# Nanobody design review: HicB-like antitoxin

The target is the HicB-like antitoxin of toxin-antitoxin system domain-containing protein.

Target sequence: MEKFQVIKNGIVFELEPEEEGGFTITAPSLPGCISYGKTIDEALEMIKDAMRGWLEVAKEEGIDIPEEVEKAVFVTH

Starting nanobody, numbered sequentially along the chain: EVQVVESGGGLVQPGGSLRLSCAASGFTSSSPIGAMGWYRQAPGNQHERVAIIYSGGNTLYPDSVKGRFTISRDNAKNTGYLQMNSLKSEDTAVYYCATKIVTSGFKPKTYWGQGTQVTVSS

Modelled complex:
Amino acid sequence: MEKFQVIKNGIVFELEPEEEGGFTITAPSLPGCISYGKTIDEALEMIKDAMRGWLEVAKEEGIDIPEEVEKAVFVTH
Amino acid sequence: EVQVVESGGGLVQPGGSLRLSCAASGFTSSSPIGAMGWYRQAPGNQHERVAIIYSGGNTLYPDSVKGRFTISRDNAKNTGYLQMNSLKSEDTAVYYCATKIVTSGFKPKTYWGQGTQVTVSS
């Protein structure tokens, strides 16, 4: 199956179905932000942890964080 | 500069166990590794991914090693491990660690180690 995109809270995610099942998920606008879930919904939930890690690196390096990225990470629903 | 170093390879009898280590160093942040995978290549064969672990702890294994290999990571040490149990002659290969590190940058980067030999033989 081919890669596809999902937009959530203004963030584009790329999902790639794995031969072993599930989906690898990346956030192209957040370099190094990658995770995995058995379902699309799980992958979207799991990538939140990777986005938090990305935000911590960005803060330490003094990089401006777009409001939509910060909002997407800290919104529980 | 980011460096990746594998260790723990060697000669082992069929049915035996080995634990490989993958140490990542040279970055300016204590951020978690975004993903770490182990790959192997035997002479004349293509590379095979045998394990990958993502941020958050999710793992993925091909059927050829599922139930026998376990990947783990220690984020405080930026080190990953591959526990290989019930080894078979078919597991003989050079094993490579690959890491995708969360960095400030335009593109995510994957860093490869030099490989460590695993030989399963009587």

All structures and binding outcomes here are computed predictions, untested by experiment.

## 1. S104Y

S104Y replaces Ser104 in CDR3 of the starting nanobody, which has no reliably modelled position on the target. Predicted binding is stronger, and this design becomes the parent sequence. Tyr104 lies against target Trp54, Ala58 and Ile63, a hydrophobic patch that probably gives the ring a foothold.

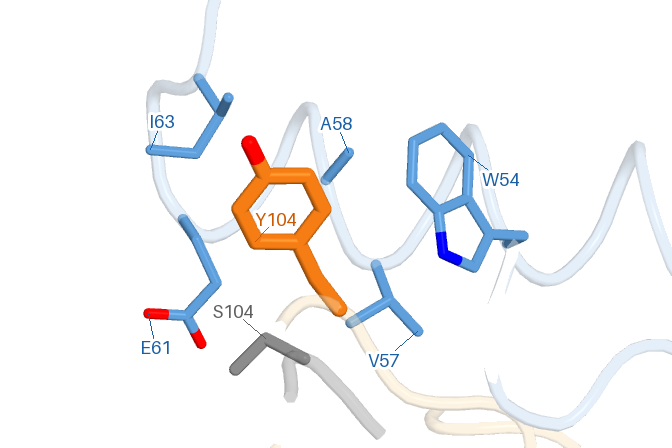
S104Y, with the old side chain in gray, the new one in orange, and target Trp54, Ala58 and Ile63 in blue. Only one of the repeated predictions is pictured each time, with dashes for its possible hydrogen bonds; the description keeps to bonds found in a majority of the models.

## 2. N58G

N58G removes the side chain of CDR2 Asn58, which hydrogen-bonds to target Ser35 and the Tyr36 backbone and rests against Met46. The design scores far below the parent sequence. No convincing complex forms, suggesting that these contacts help position CDR2.

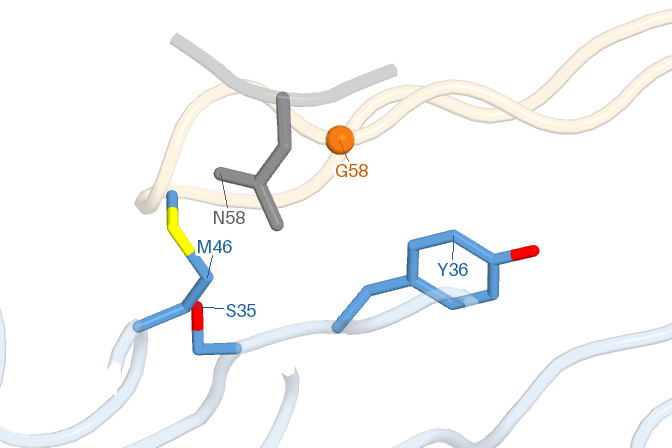
N58G beside target Ser35, Tyr36 and Met46.

## 3. Y104E

Y104E puts an acid in place of the CDR3 ring that covers target Trp54, Ala58 and Ile63. Predicted affinity is much lower. The nanobody's placement becomes uncertain, probably because this parent sequence relies on a hydrophobic contact that glutamate cannot supply.

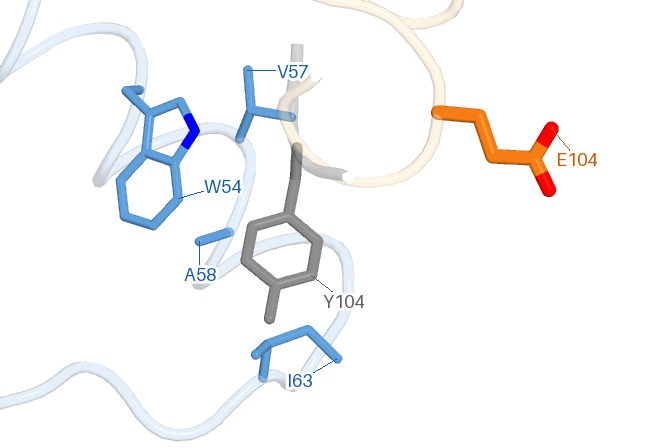
Y104E overlaid on the parent's pose, with target Trp54, Ala58 and Ile63.

## 4. G34M

G34M adds a side chain at CDR1 Gly34, which only grazes target Gly32 and Ile34. The modelled interaction gets stronger, and the mutation is kept. Met34 reaches target Cys33, Ala50 and Trp54, apparently filling a hydrophobic space.

Other contacts shift: binder Gly56, Val102 and Phe106 engage target Asp49, Gly32 and Trp54, respectively. Binder Pro32 leaves target Gly53, and binder Thr103 loses its backbone hydrogen bonds to the target.

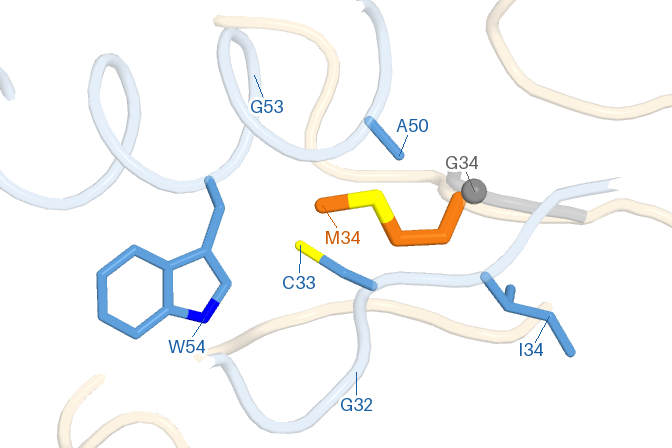
G34M among target Cys33, Ala50 and Trp54.

## 5. S55Y and G56N

S55Y and G56N alter CDR2, where Ser55 and the Gly56 backbone hydrogen-bond to target Asp49. Predicted binding is sharply reduced. The model finds no dependable arrangement; the larger residues may crowd the target helix, though neither mutation can be blamed alone.

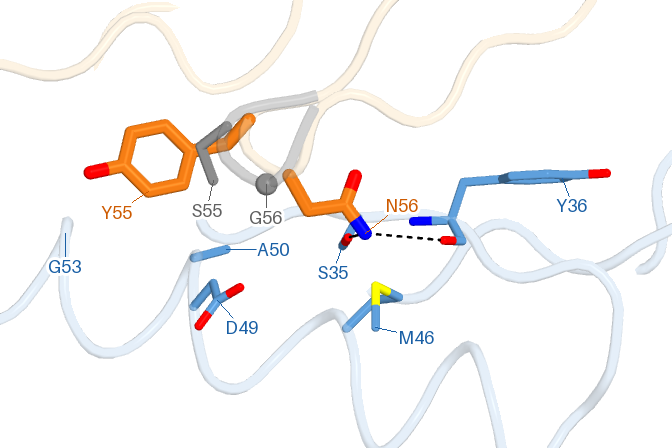
S55Y and G56N near target Met46, Asp49 and Ala50.

## 6. Y54L and Y104F

Y54L replaces the CDR2 ring lying on target strand residues Ile34, Ser35 and Tyr36, while Y104F changes a CDR3 tyrosine that now has no consistent partner. The modelled interaction gets far weaker. No trustworthy pose remains, and losing the strand contact is the likelier cause, although the pair does not isolate it.

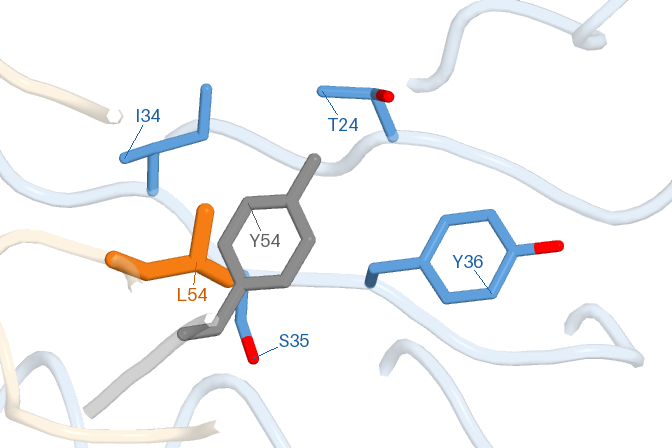
Y54L against target Ile34, Ser35 and Tyr36.

## 7. S55K and K100L

S55K replaces the serine bonded to target Asp49, and K100L changes a CDR3 lysine that skims target Gly32 and Ile34. Predicted binding is essentially unchanged, so the parent sequence stays.

Lys55 meets target Gly53, and Leu100 remains peripheral. The hydrogen bonds to Asp49 disappear, perhaps offset by a new one from the binder's Gly105 backbone to target Glu61.

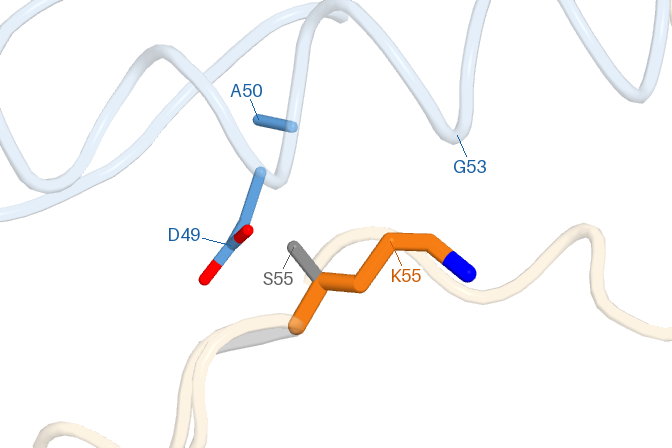
S55K beside target Asp49, Ala50 and Gly53.

## 8. Y54I

Y54I substitutes a branched aliphatic side chain for the CDR2 tyrosine on target Ile34, Ser35 and Tyr36. Predicted affinity falls steeply. The complex is no longer modelled with confidence, which suggests that hydrophobicity alone cannot replace a broad, flat ring on this strand.

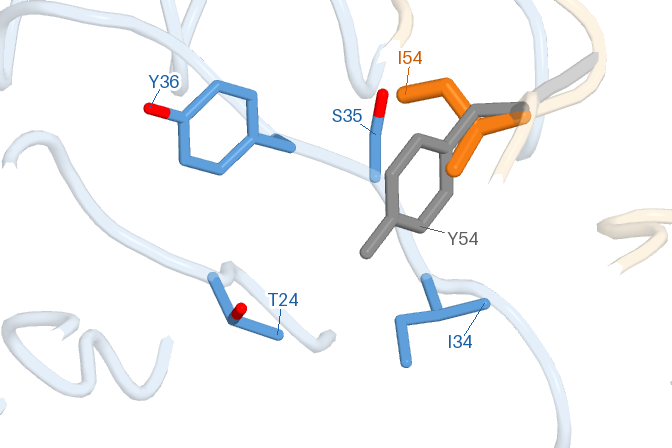
Y54I overlaid on the parent's pose, with target Ile34, Ser35 and Tyr36.

## 9. N58S and L60I

In CDR2, N58S shortens the asparagine contacting target Ser35, Tyr36 and Met46, and L60I reshapes the leucine against target Glu18 and Tyr36. This design scores below the parent sequence.

Ser58 keeps the hydrogen bond to the Tyr36 backbone but loses the one to Ser35, while Ile60 trades Glu18 for target Glu20. Either change could be responsible, despite an added bond between binder Gly105 and target Glu61.

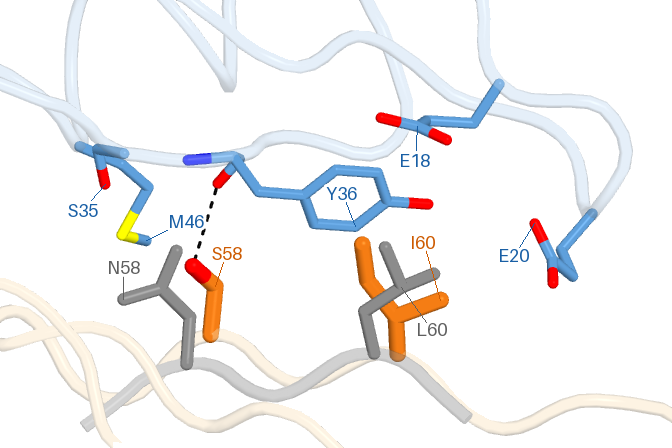
N58S and L60I with target Glu18, Glu20, Ser35, Tyr36 and Met46.

## 10. P32F and Y104E

P32F replaces a CDR1 proline touching target Val57, and Y104E replaces the disengaged CDR3 tyrosine. Predicted binding is improved, and both mutations enter the parent sequence.

Phe32 settles over target Gly53, where the helix plausibly leaves room for a ring. Binder Met34 adds contacts with target Gly32 and Ile34, although binder Ser30 and Gly56 lose hydrogen bonds. Glu104 sits near the like-charged target Glu61, so it may simply be tolerated now that position 104 no longer anchors the loop. The two effects are not separated.

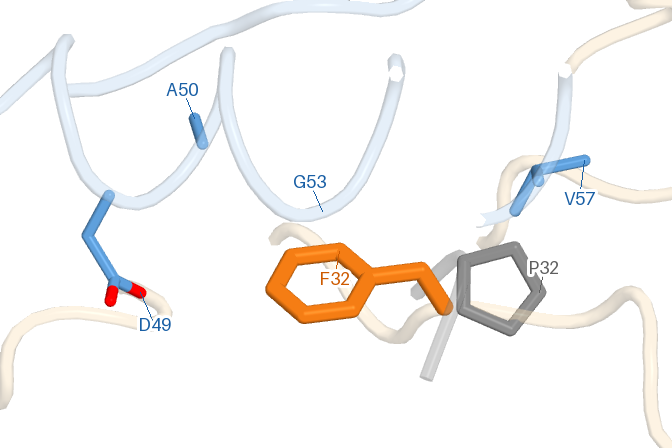
P32F near target Gly53 and Val57.

## 11. Y54H

Y54H puts a smaller, more polar ring where the binder's tyrosine spans target Ile34, Ser35 and Tyr36. Predicted binding is weaker. His54 retains Ser35 and Tyr36 but misses Ile34, so reduced coverage of the strand is the likely cost.

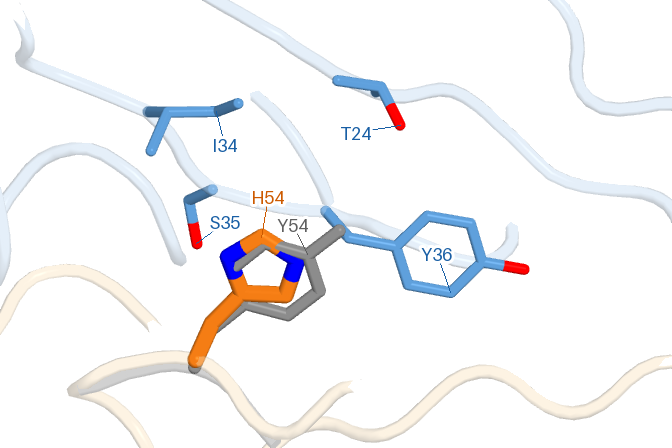
Y54H beside target Ile34, Ser35 and Tyr36.

## 12. M34L

M34L changes the CDR1 methionine nestled among target Gly32, Cys33, Ile34, Ala50 and Trp54. The design scores about level with the parent sequence, which keeps methionine. Leu34 holds only Ala50, but new hydrogen bonds may compensate: binder Ser30 to target Glu60, and binder Lys100 to the target Gly32 backbone.

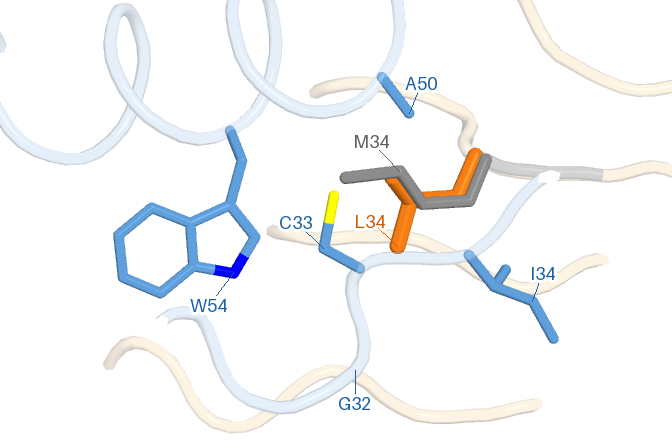
M34L among target Cys33, Ala50 and Trp54.

## 13. S29R and F106L

S29R changes a CDR1 serine in marginal contact with target Glu60, and F106L changes the CDR3 ring on target Trp54, Val57, Ala58 and Ile63. Predicted affinity is higher, and both are carried forward.

Leu106 covers the same patch, while Arg29 only brushes target Glu61. Binder Ser30 regains its bond to Glu60, and binder Glu104 no longer sits close to Glu61. A better leucine fit or positive charge near these acids could explain the gain, but neither is tested alone.

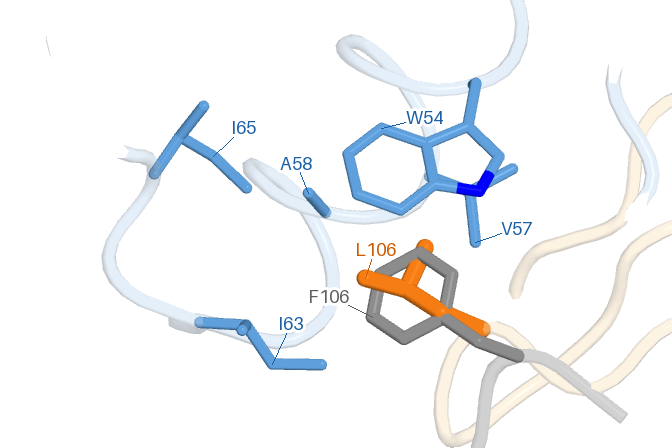
F106L against target Trp54, Val57, Ala58 and Ile63.

## 14. L60P

L60P introduces proline where the binder's leucine leans on target Glu18 and Tyr36. The modelled interaction gets much weaker. No reliable binding mode emerges, possibly because proline both removes that packing and distorts the CDR2 backbone.

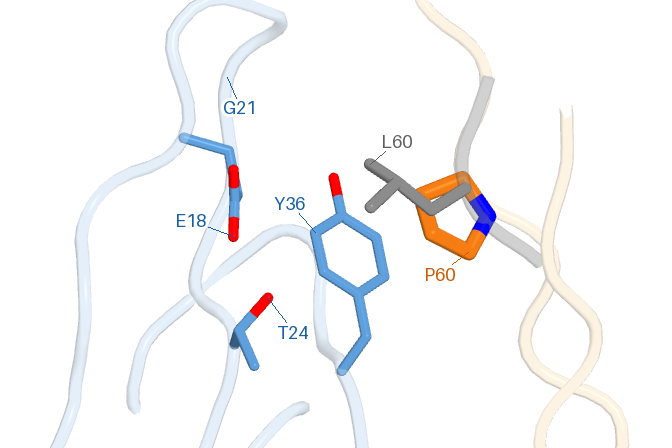
L60P overlaid on the parent's pose, with target Glu18 and Tyr36.

## 15. N58G

N58G, applied to the current parent sequence, again removes the amide that contacts target Ser35, Tyr36 and Met46. Predicted binding is reduced, though less severely than in design 2. Gly58 loses the hydrogen bonds and scarcely reaches Tyr36 and Met46; the mutations adopted since may help preserve the pose.

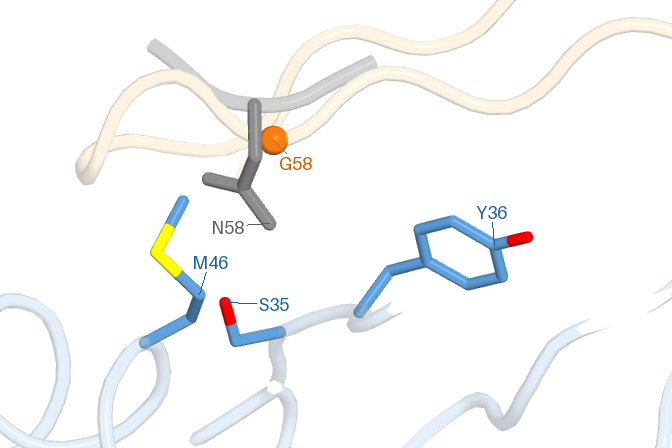
N58G with target Ser35, Tyr36 and Met46.

## 16. S55F and K100L

S55F removes the binder hydroxyl bonded to target Asp49, and K100L replaces the lysine at the edge of target Gly32 and Ile34. Predicted affinity is lower. Phe55 presses against Asp49, while Leu100 stays marginal. Since design 7 tolerates K100L on an earlier parent sequence, the nonpolar ring against a carboxylate is the likelier problem.

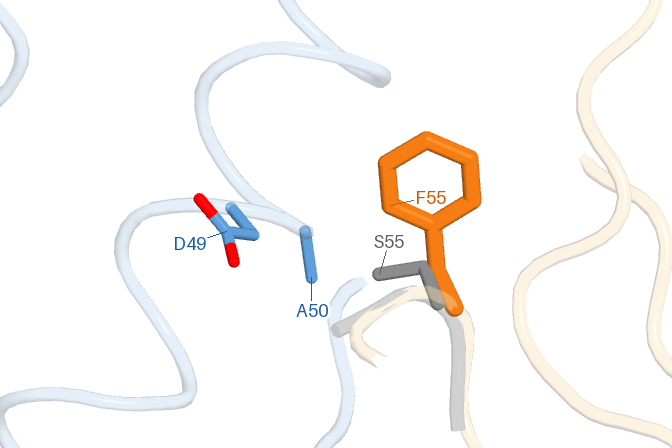
S55F beside target Asp49 and Ala50.

## 17. Y54H

Y54H is repeated with Arg29 and Leu106 present, replacing the tyrosine that still covers target Ile34, Ser35 and Tyr36. The result scores far below the parent sequence. This time no credible complex is modelled, and the contacts do not explain why the penalty exceeds that in design 11.

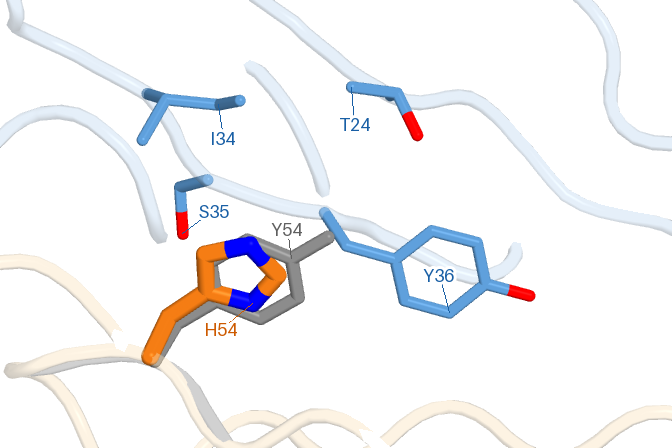
Y54H overlaid on the parent's pose, with target Ile34, Ser35 and Tyr36.

## 18. S31V

S31V changes a CDR1 serine in glancing contact with target Val57. Predicted binding holds about steady, and the mutation is not kept. Val31 is just as peripheral, so its added hydrophobic surface probably goes unused.

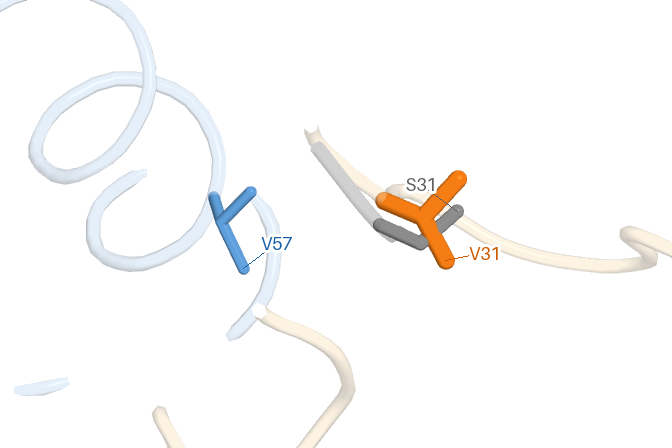
S31V near target Val57.

## 19. Y61L

Y61L replaces a CDR2 tyrosine that lightly brushes target Glu20. Predicted affinity is about the same, and the parent sequence stands. Leu61 has no persistent target contact, consistent with a position that contributes little.

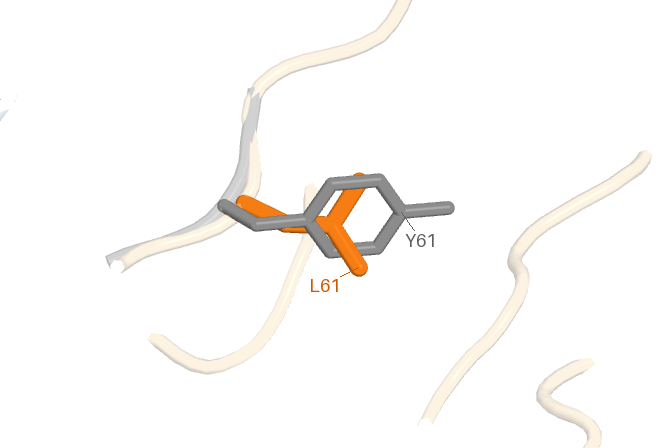
Y61L, with no target residue close enough to be drawn.

## The best design and what the target favors

Design 13 is the best overall, with far stronger predicted binding than the start. It differs from the start by S29R, P32F, G34M, S104E and F106L.

Final sequence: EVQVVESGGGLVQPGGSLRLSCAASGFTRSSFIMAMGWYRQAPGNQHERVAIIYSGGNTLYPDSVKGRFTISRDNAKNTGYLQMNSLKSEDTAVYYCATKIVTEGLKPKTYWGQGTQVTVSS

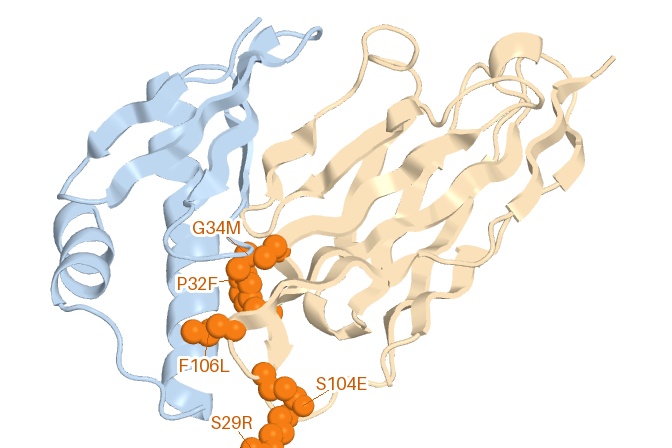
The final complex, with the target pale blue, the binder pale orange and side chains that differ from the start as orange spheres.

Along the target's Ile34 to Tyr36 strand, the predictions favor a closely matched CDR2: tyrosine at 54 for coverage, asparagine at 58 for hydrogen bonds, and leucine at 60 against target Glu18 and Tyr36. Binder Ser55 suits target Asp49, with lysine tolerated alongside K100L. Framework Arg49 forms salt bridges with target Glu18 and Glu20, though no mutation tests their importance.

Around the target helix, the models favor hydrophobic binder residues: methionine or leucine at 34 by Ala50 and, on the evidence of paired mutations, phenylalanine at 32 over Gly53 and leucine at 106 on the Trp54 patch. Binder Ser30 supplies hydrogen bonds to target Glu60 and Glu61, while binder Val102 and Pro108 cover the target loop at Gly32.

The predictions argue against aliphatic residues or histidine at binder position 54, glycine at 58, proline at 60 and, less certainly, aromatics at 55. Glutamate at 104 is unfavorable while that position anchors CDR3 on the hydrophobic patch. Positions 31 and 61 accept the substitutions tried with little predicted effect.